# Minibinder mutations against a glycerophosphodiester phosphodiesterase

The target is a glycerophosphodiester phosphodiesterase from Micrococcales.

Target sequence: MSPRHAYFDNGGKPVALAHRGFSREGLENSMKAFQAAVDLGFRYLETDAHGSRDGVAVALHDATLDRTTDATGAVSDHDWATVRRARIGGVEPVPKLEDVLGTWPDVKVNIDVKESSGIEPVASVIERTKAHDRVCVGSFSAARRRATLKLLSKPVATPAAEREAIAWWLGTWVGADPEKTIGDVDALQIPWRNGPVPFILRRHVEAAHRAGREVHIWTVNRRDHMQHLLDIGVDGLVSDRADILKDVLVSRGQW

Starting binder sequence: MTEKELNELLKEKVEKAKKKLKEMSEDESEEELRAFAAEVAKALQEAVAEYEKEQKRKKGLDSD

A model of the two together, with the target as the first chain:
Amino acid sequence: MSPRHAYFDNGGKPVALAHRGFSREGLENSMKAFQAAVDLGFRYLETDAHGSRDGVAVALHDATLDRTTDATGAVSDHDWATVRRARIGGVEPVPKLEDVLGTWPDVKVNIDVKESSGIEPVASVIERTKAHDRVCVGSFSAARRRATLKLLSKPVATPAAEREAIAWWLGTWVGADPEKTIGDVDALQIPWRNGPVPFILRRHVEAAHRAGREVHIWTVNRRDHMQHLLDIGVDGLVSDRADILKDVLVSRGQW
Amino acid sequence: MTEKELNELLKEKVEKAKKKLKEMSEDESEEELRAFAAEVAKALQEAVAEYEKEQKRKKGLDSD
């Protein structure tokens, strides 16, 4: 089946996404972590974006600098000149999203727009880098995702927002038409389970495929979980353990 | 319980969950929505598990 967008074109192989890059040192969303994933041969990176007060898109998961850096406060309350001085794990600068897209121009990037401050800056970076064919732009909020996409001159790949994914998932339990529940998004990027309770079974993967959509599962860090999910037909996996995910895919002949 | 009755129970639970989802704020946190989805998943799976257990027991009753 032809991919819905060039972003998904991976030679018929599962999409393997390095969640915030790859770091065993806690350096998520750093250029070092992204480089480590690329050095492993990953063709896809996953990252999160916010905007600084003066409109610079930065790679960071939380709205604030406190958890992962030596600085404090909301990204959107600081100009880039201030944000750039913060150090992830005390050692790595907070990257500009433009540098992530620019340093590895052949690598595909899944971008989660984390707050309204990121809408214009993320769209602007995609336009400047002409990255439309290699990015997937999503958000927890459907409104935020749509607002970001509206600013783009060309289509990008896009996944369901959280509430859209839940609505689709609920419909699958009662045989609802997957096409009517999934809307216009290209993929479902969803967790597999919460504790011992799985959300996604083979039937759910099959329902998405009948609607021509991809299923990417996050965040999957155990080998046995990766094997199971690939066996039920998921199209992609997002992992903090890029090393394990690569090993699994190599062993299956799917790297 | 019959398969038709199971399907009606699942439909009832799904409609209740859909109503609740619609009532939840657009600003609801990811953790809150995930906990909601987990609660619903558990309820749906338990209903199926009870049905399957009952079907297995009924087959055992005809073993004579």

All structures here are computed, and every reported effect comes from a prediction of the interface, not from a measurement.

## Binder helices and the connecting loop

How does the starting binder, the first parent, respond to K11F in helix 1 and Q45R in helix 2?

Result: Computed binding goes down, so the parent stays. K11 rests against target V174, which F11 hardly reaches. R45 still lies against target W173 and P198 but lacks the glutamine's hydrogen bond to the P198 backbone. Either loss could matter.

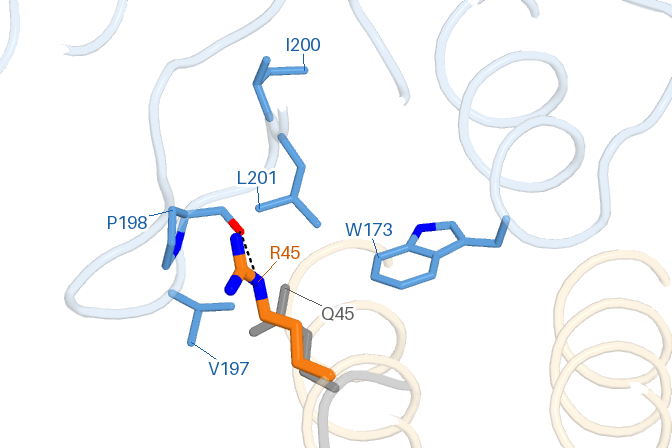
Q45R is shown with the old side chain in gray, the new one in orange, and target residues including W173 and P198 in blue. These views use one predicted model apiece and draw its polar contacts as dashes; some don't hold up in repeat predictions, and the text doesn't count them.

What happens with K11S and L33V, one in each helix?

Result: The mutant is a poorer predicted binder and is dropped. Serine makes little contact with target V174. L33 lies against target F140, E162 and I166, whereas the shorter valine misses I166. Binder E30 gains a salt bridge to target K114, while binder E26 loses one to target R163.

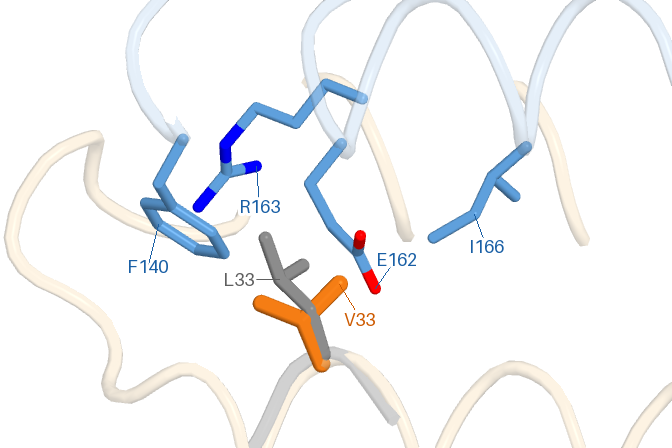
L33V is shown with target F140, E162, R163 and I166.

What do L33K and Q45V do to helix 2?

Result: The mutant comes out far behind in the prediction. K33 touches only target E162, giving up the hydrophobic F140 and I166, which probably suit a charged side chain poorly. V45 keeps target W173 but has no side-chain donor for the P198 backbone. The binder's E26 salt bridge also disappears.

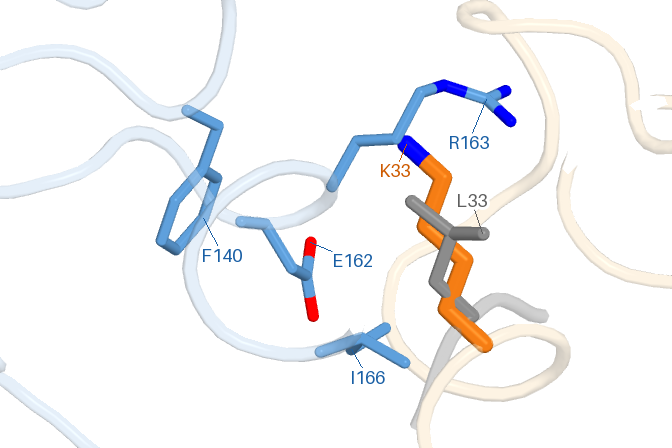
L33K is shown with target F140, E162, R163 and I166.

How do S25P in the loop and A38S in helix 2 fare?

Result: The pair is computed to be favorable, and this mutant becomes the parent. P25 keeps the backbone hydrogen bond to target R163 and may stiffen the loop. S38 stays against target F199 and turns a simple contact with N194 into a hydrogen bond. The binder's E26 salt bridge is lost here too, so it seems dispensable.

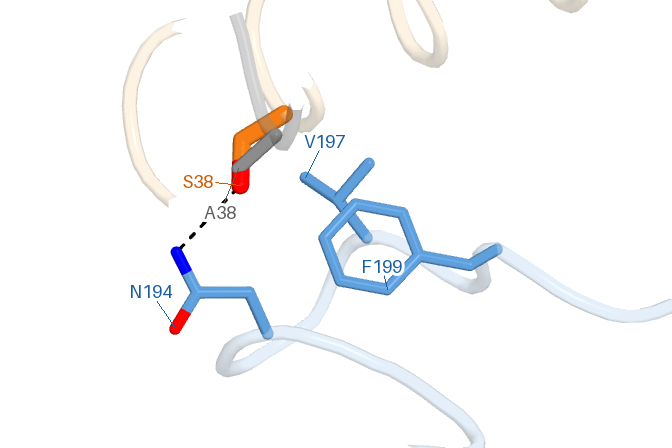
A38S is shown with target N194, V197 and F199.

## The target helix and its neighboring loops

What follows from putting aromatics into helix 2 with R34Y and V40W?

Result: Computed binding is about level, and the parent is kept. R34 contacts target P191, N194 and F199. Tyrosine keeps P191 and F199, adds W218 and hydrogen-bonds to E162. Meanwhile W40 only grazes target W169, where the smaller valine sits snugly, so a gain and a loss may cancel.

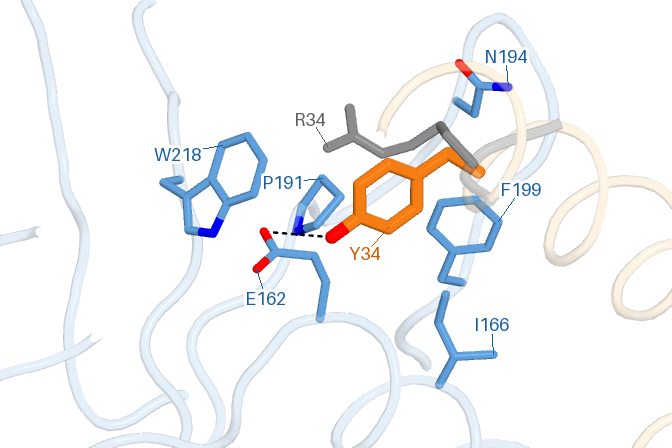
R34Y is shown with target E162, P191, N194, F199 and W218.

What is the effect of A17I in helix 1 with E28D in the loop?

Result: The mutant is expected to be a much weaker binder, and the model cannot place it reliably. In the parent, A17 sits against target L170, while E28 merely brushes target F140 and R163. Crowding by the branched isoleucine is plausible, but there is no dependable structure to confirm it.

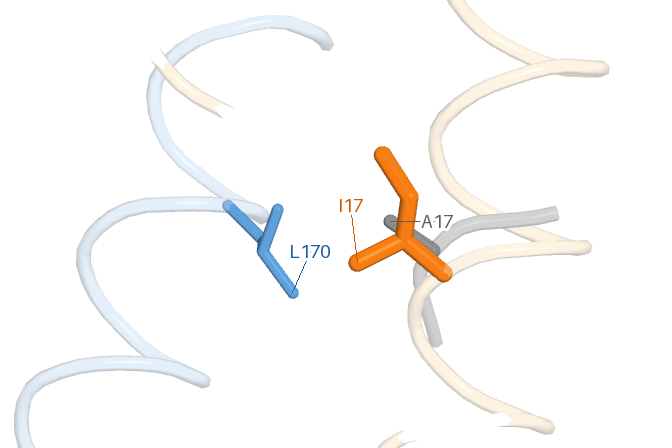
A17I is shown with target L170.

How does helix 1 take V14W and A17W?

Result: Computed binding falls sharply, again with no trustworthy placement. The parent's V14 meets target L170 and V174, and its A17 meets L170. Tryptophans about a turn apart may be too bulky for this close approach between helices.

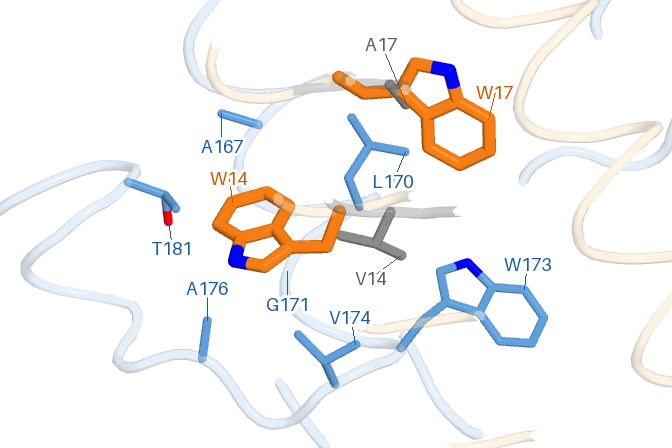
V14W and A17W are shown with target residues including L170, W173 and V174.

What about L44G and V48L, farther along helix 2?

Result: The pair is computed to be strongly unfavorable. L48 reaches target W173 better than valine does, but glycine gives up nearly all of L44's contact with that ring. Glycine also tends to destabilize helices, which may add to the cost.

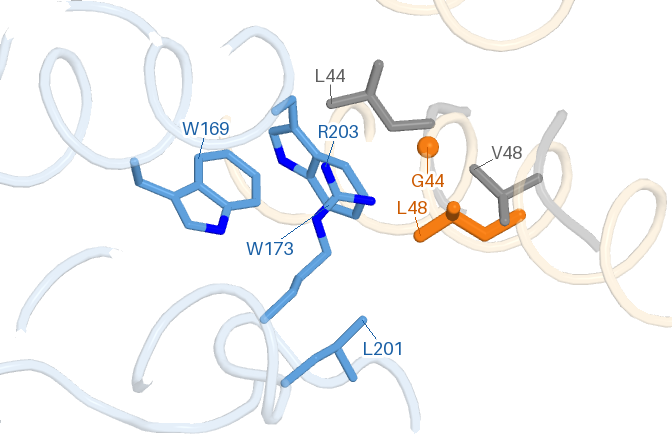
V48L and L44G are shown with target residues including W169 and W173.

What happens when N7K in helix 1 accompanies the reversion S38A?

Result: Predicted binding hardly moves, and the parent stays. Neither residue at binder position 7 has a lasting target contact. A38 rests against target N194 and F199 without serine's hydrogen bond. That bond therefore seems to add little, hinting that S25P matters more in the earlier gain.

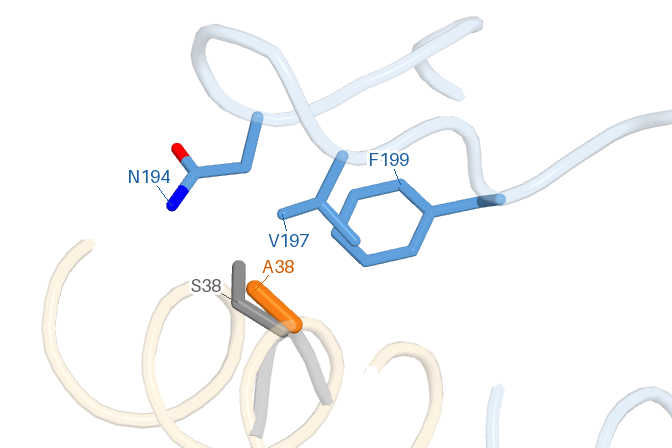
S38A is shown with target N194, V197 and F199.

How do P25R in the loop and E30V in helix 2 compare with the parent?

Result: The mutant comes out behind in the prediction. R25 keeps the backbone hydrogen bond to target R163. V30 still touches target F140 and removes a negative charge near target E162, which now forms a salt bridge with binder R34. These contacts do not explain the decline, though losing proline's rigidity might.

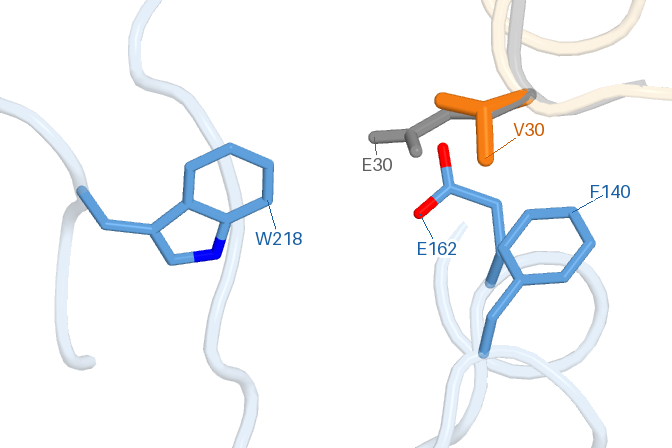
E30V is shown with target F140, E162 and W218.

What do the hydrophobic swaps A17L and L33M bring?

Result: This is a poorer predicted binder. L17 still meets target L170, while M33 contacts target F140 and R163 but loses E162 and I166. The binder shifts, bringing its L10 and V14 onto target W173 and parting its L21 from target I166 and its A37 from target F199. Either mutation could drive the movement.

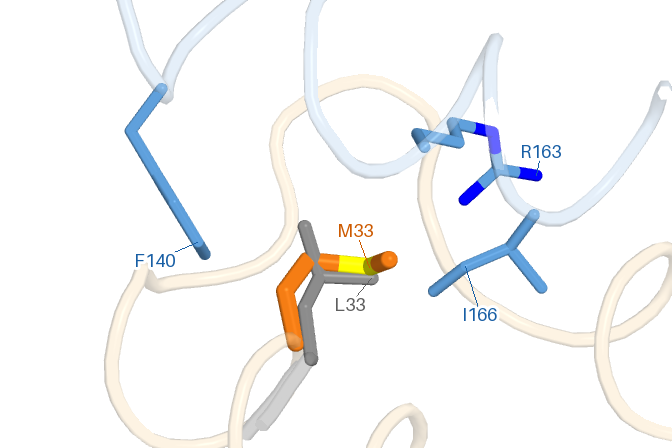
L33M is shown with target F140, R163 and I166, with the old binder laid onto the new pose.

## The middle of helix 2 and the facing helix 1

What is the outcome of A37W together with S38A?

Result: The mutant is expected to be a stronger binder and becomes the parent, carrying P25, W37 and A38. A37 touches only target F199, whereas tryptophan spans E162, I166, W169, I190, P191 and F199, a largely hydrophobic pocket. A38 gives up the hydrogen bond to target N194, and binder R34 gains a salt bridge to target E162. Since S38A appears neutral alongside N7K, filling the pocket is the likelier source of the gain.

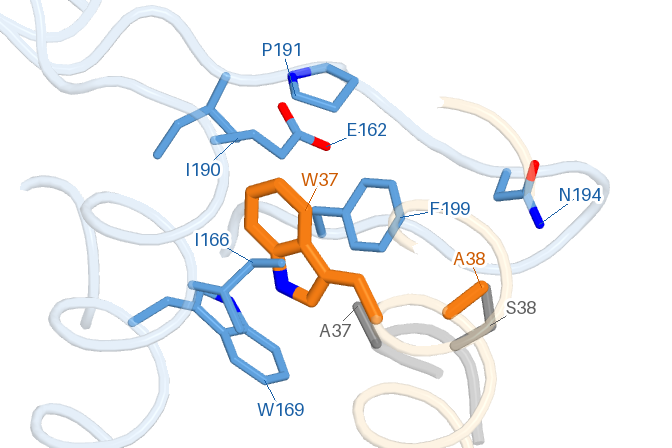
A37W and S38A are shown with target residues including I166, W169, I190, N194 and F199.

How does this parent respond to K18F in helix 1 and A35E in helix 2?

Result: Computed binding drops steeply. K18 scarcely meets target L170, while F18 spreads over A167, L170, G171, V174, A176 and T181. E35 loses alanine's faint contact with target N194. The binder shifts, and its R34 leaves target P191 and F199, so the new contacts may come at the expense of helix 2's fit.

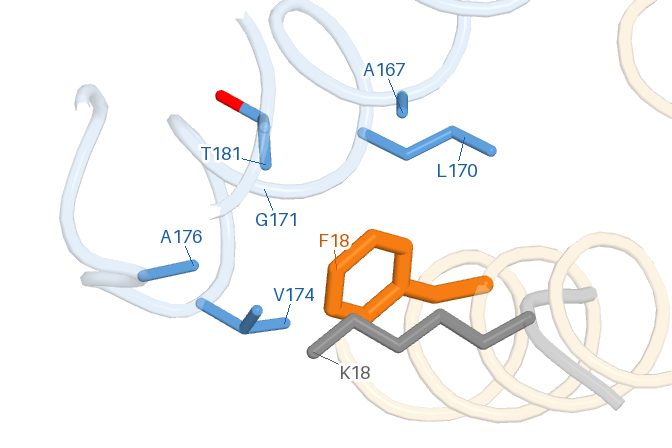
K18F is shown with target A167, L170, G171, V174, A176 and T181.

What if K18F is paired with W37V?

Result: The combination is computed to be unfavorable. F18 covers target A167, L170 and G171. V37 keeps target I166, W169 and F199 but falls short of E162, I190 and P191, and binder R34 loses its salt bridge. A less filled pocket may contribute, although the two mutations are not separated.

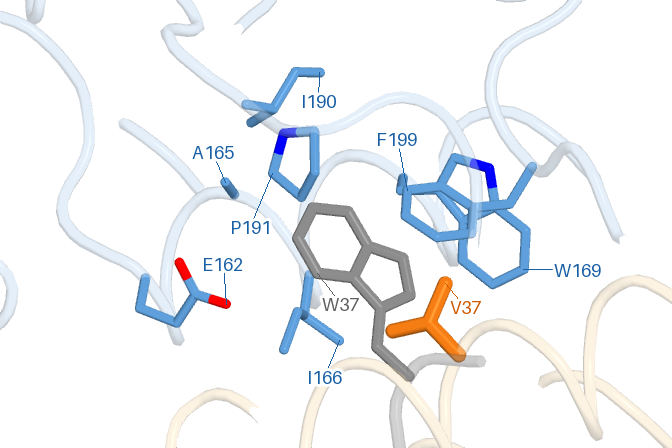
W37V is shown with target residues including I166, W169, I190, P191 and F199.

And if K18F comes with R34Y?

Result: The mutant is roughly even with the parent in the prediction and is not adopted. F18 again covers target A167, L170 and G171. Y34 replaces the salt bridge to target E162 with a hydrogen bond, keeps P191 and W218, loses F199 and adds a backbone hydrogen bond to N194. F18 can thus be tolerated, but its extra contact brings no evident benefit.

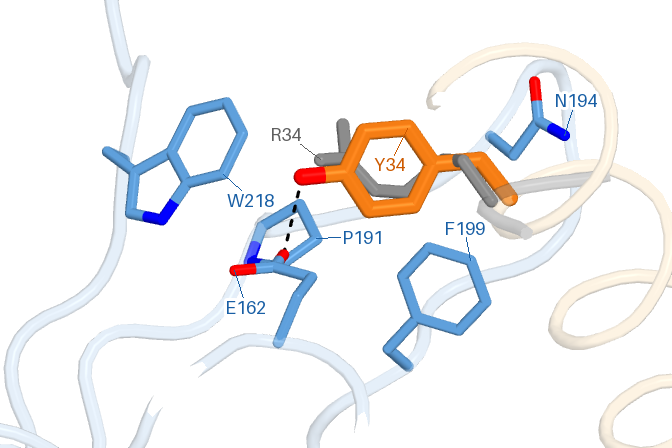
R34Y is shown with target E162, P191, N194, F199 and W218.

What do E30S and R34Y do together in helix 2?

Result: Computed binding is essentially unchanged, so the parent stays. S30 touches target F140 as glutamate does. Y34 again hydrogen-bonds to target E162 and lies against P191 and W218. Arginine and tyrosine both combine a broad surface with a hydrogen-bond donor, which may explain why either serves.

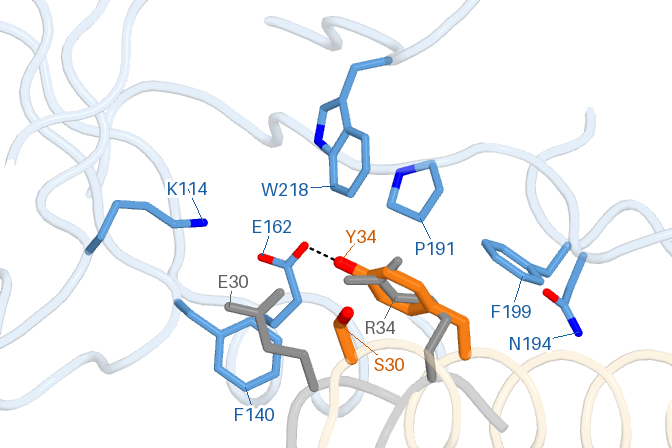
R34Y and E30S are shown with target residues including F140, E162, P191 and W218.

How does E30S fare with W37V?

Result: The mutant is a comparable predicted binder, and the parent is retained. V37 again reaches only target I166, W169 and F199, and binder R34 loses its salt bridge. S30 keeps target F140 and now hydrogen-bonds to E162, possibly compensating for the smaller side chain at 37. Tryptophan is evidently not the only workable choice there.

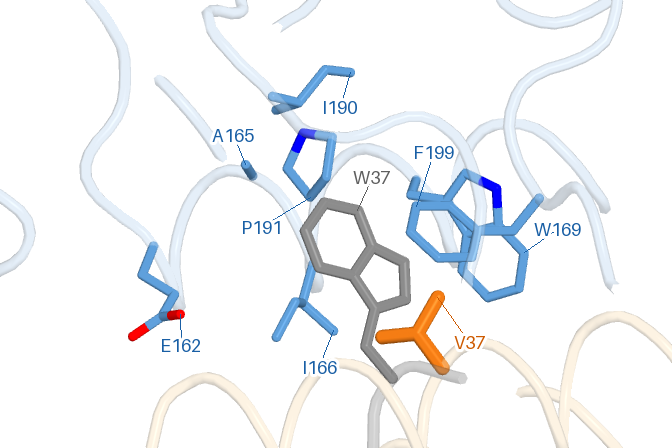
W37V is shown with target residues including E162, I166, W169 and F199.

## What the target wants from a binder

The best design overall differs from the start by S25P and A37W. It is expected to be a stronger binder, and its interface is modelled with confidence.

Final binder sequence: MTEKELNELLKEKVEKAKKKLKEMPEDESEEELRAFWAEVAKALQEAVAEYEKEQKRKKGLDSD

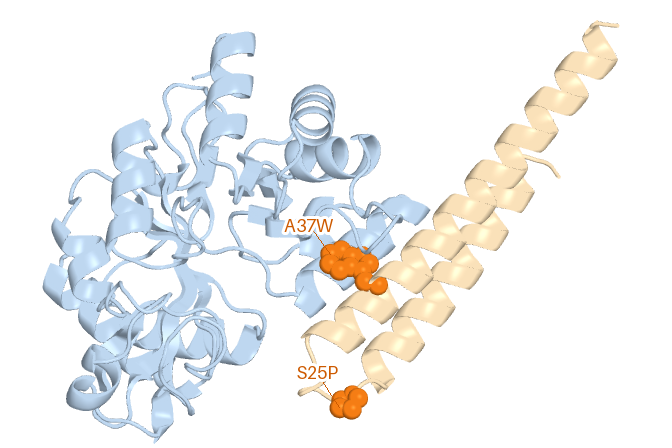
The final complex is shown with the target in pale blue, the binder in pale orange, and side chains that differ from the start as orange spheres.

Because the mutations come in pairs, preferences at single positions are inferences. The predictions favor hydrophobic cover along the target helix from I166 to V174 and over nearby F199. Binder position 37 does best with tryptophan filling the pocket between them, though valine keeps pace when paired with S30. Leucine is favored at binder position 33, against target F140 and I166, and at 44, against target W169 and W173. On helix 1, the predictions favor keeping the compact V14 and A17 against target L170, and K11 against V174.

Among the polar contacts, they favor arginine or tyrosine at binder position 34 facing target E162, and glutamine at 45 bonding to the target P198 backbone. Proline is preferred at binder position 25, where the loop backbone meets target R163. Binder position 38 accepts alanine or serine.

The combinations that the predictions disfavor involve extra bulk at binder positions 14 and 17, replacement of L33 or Q45, or glycine at 44. More contact alone is not enough, since phenylalanine at 18 covers more of the target without yielding a better predicted binder.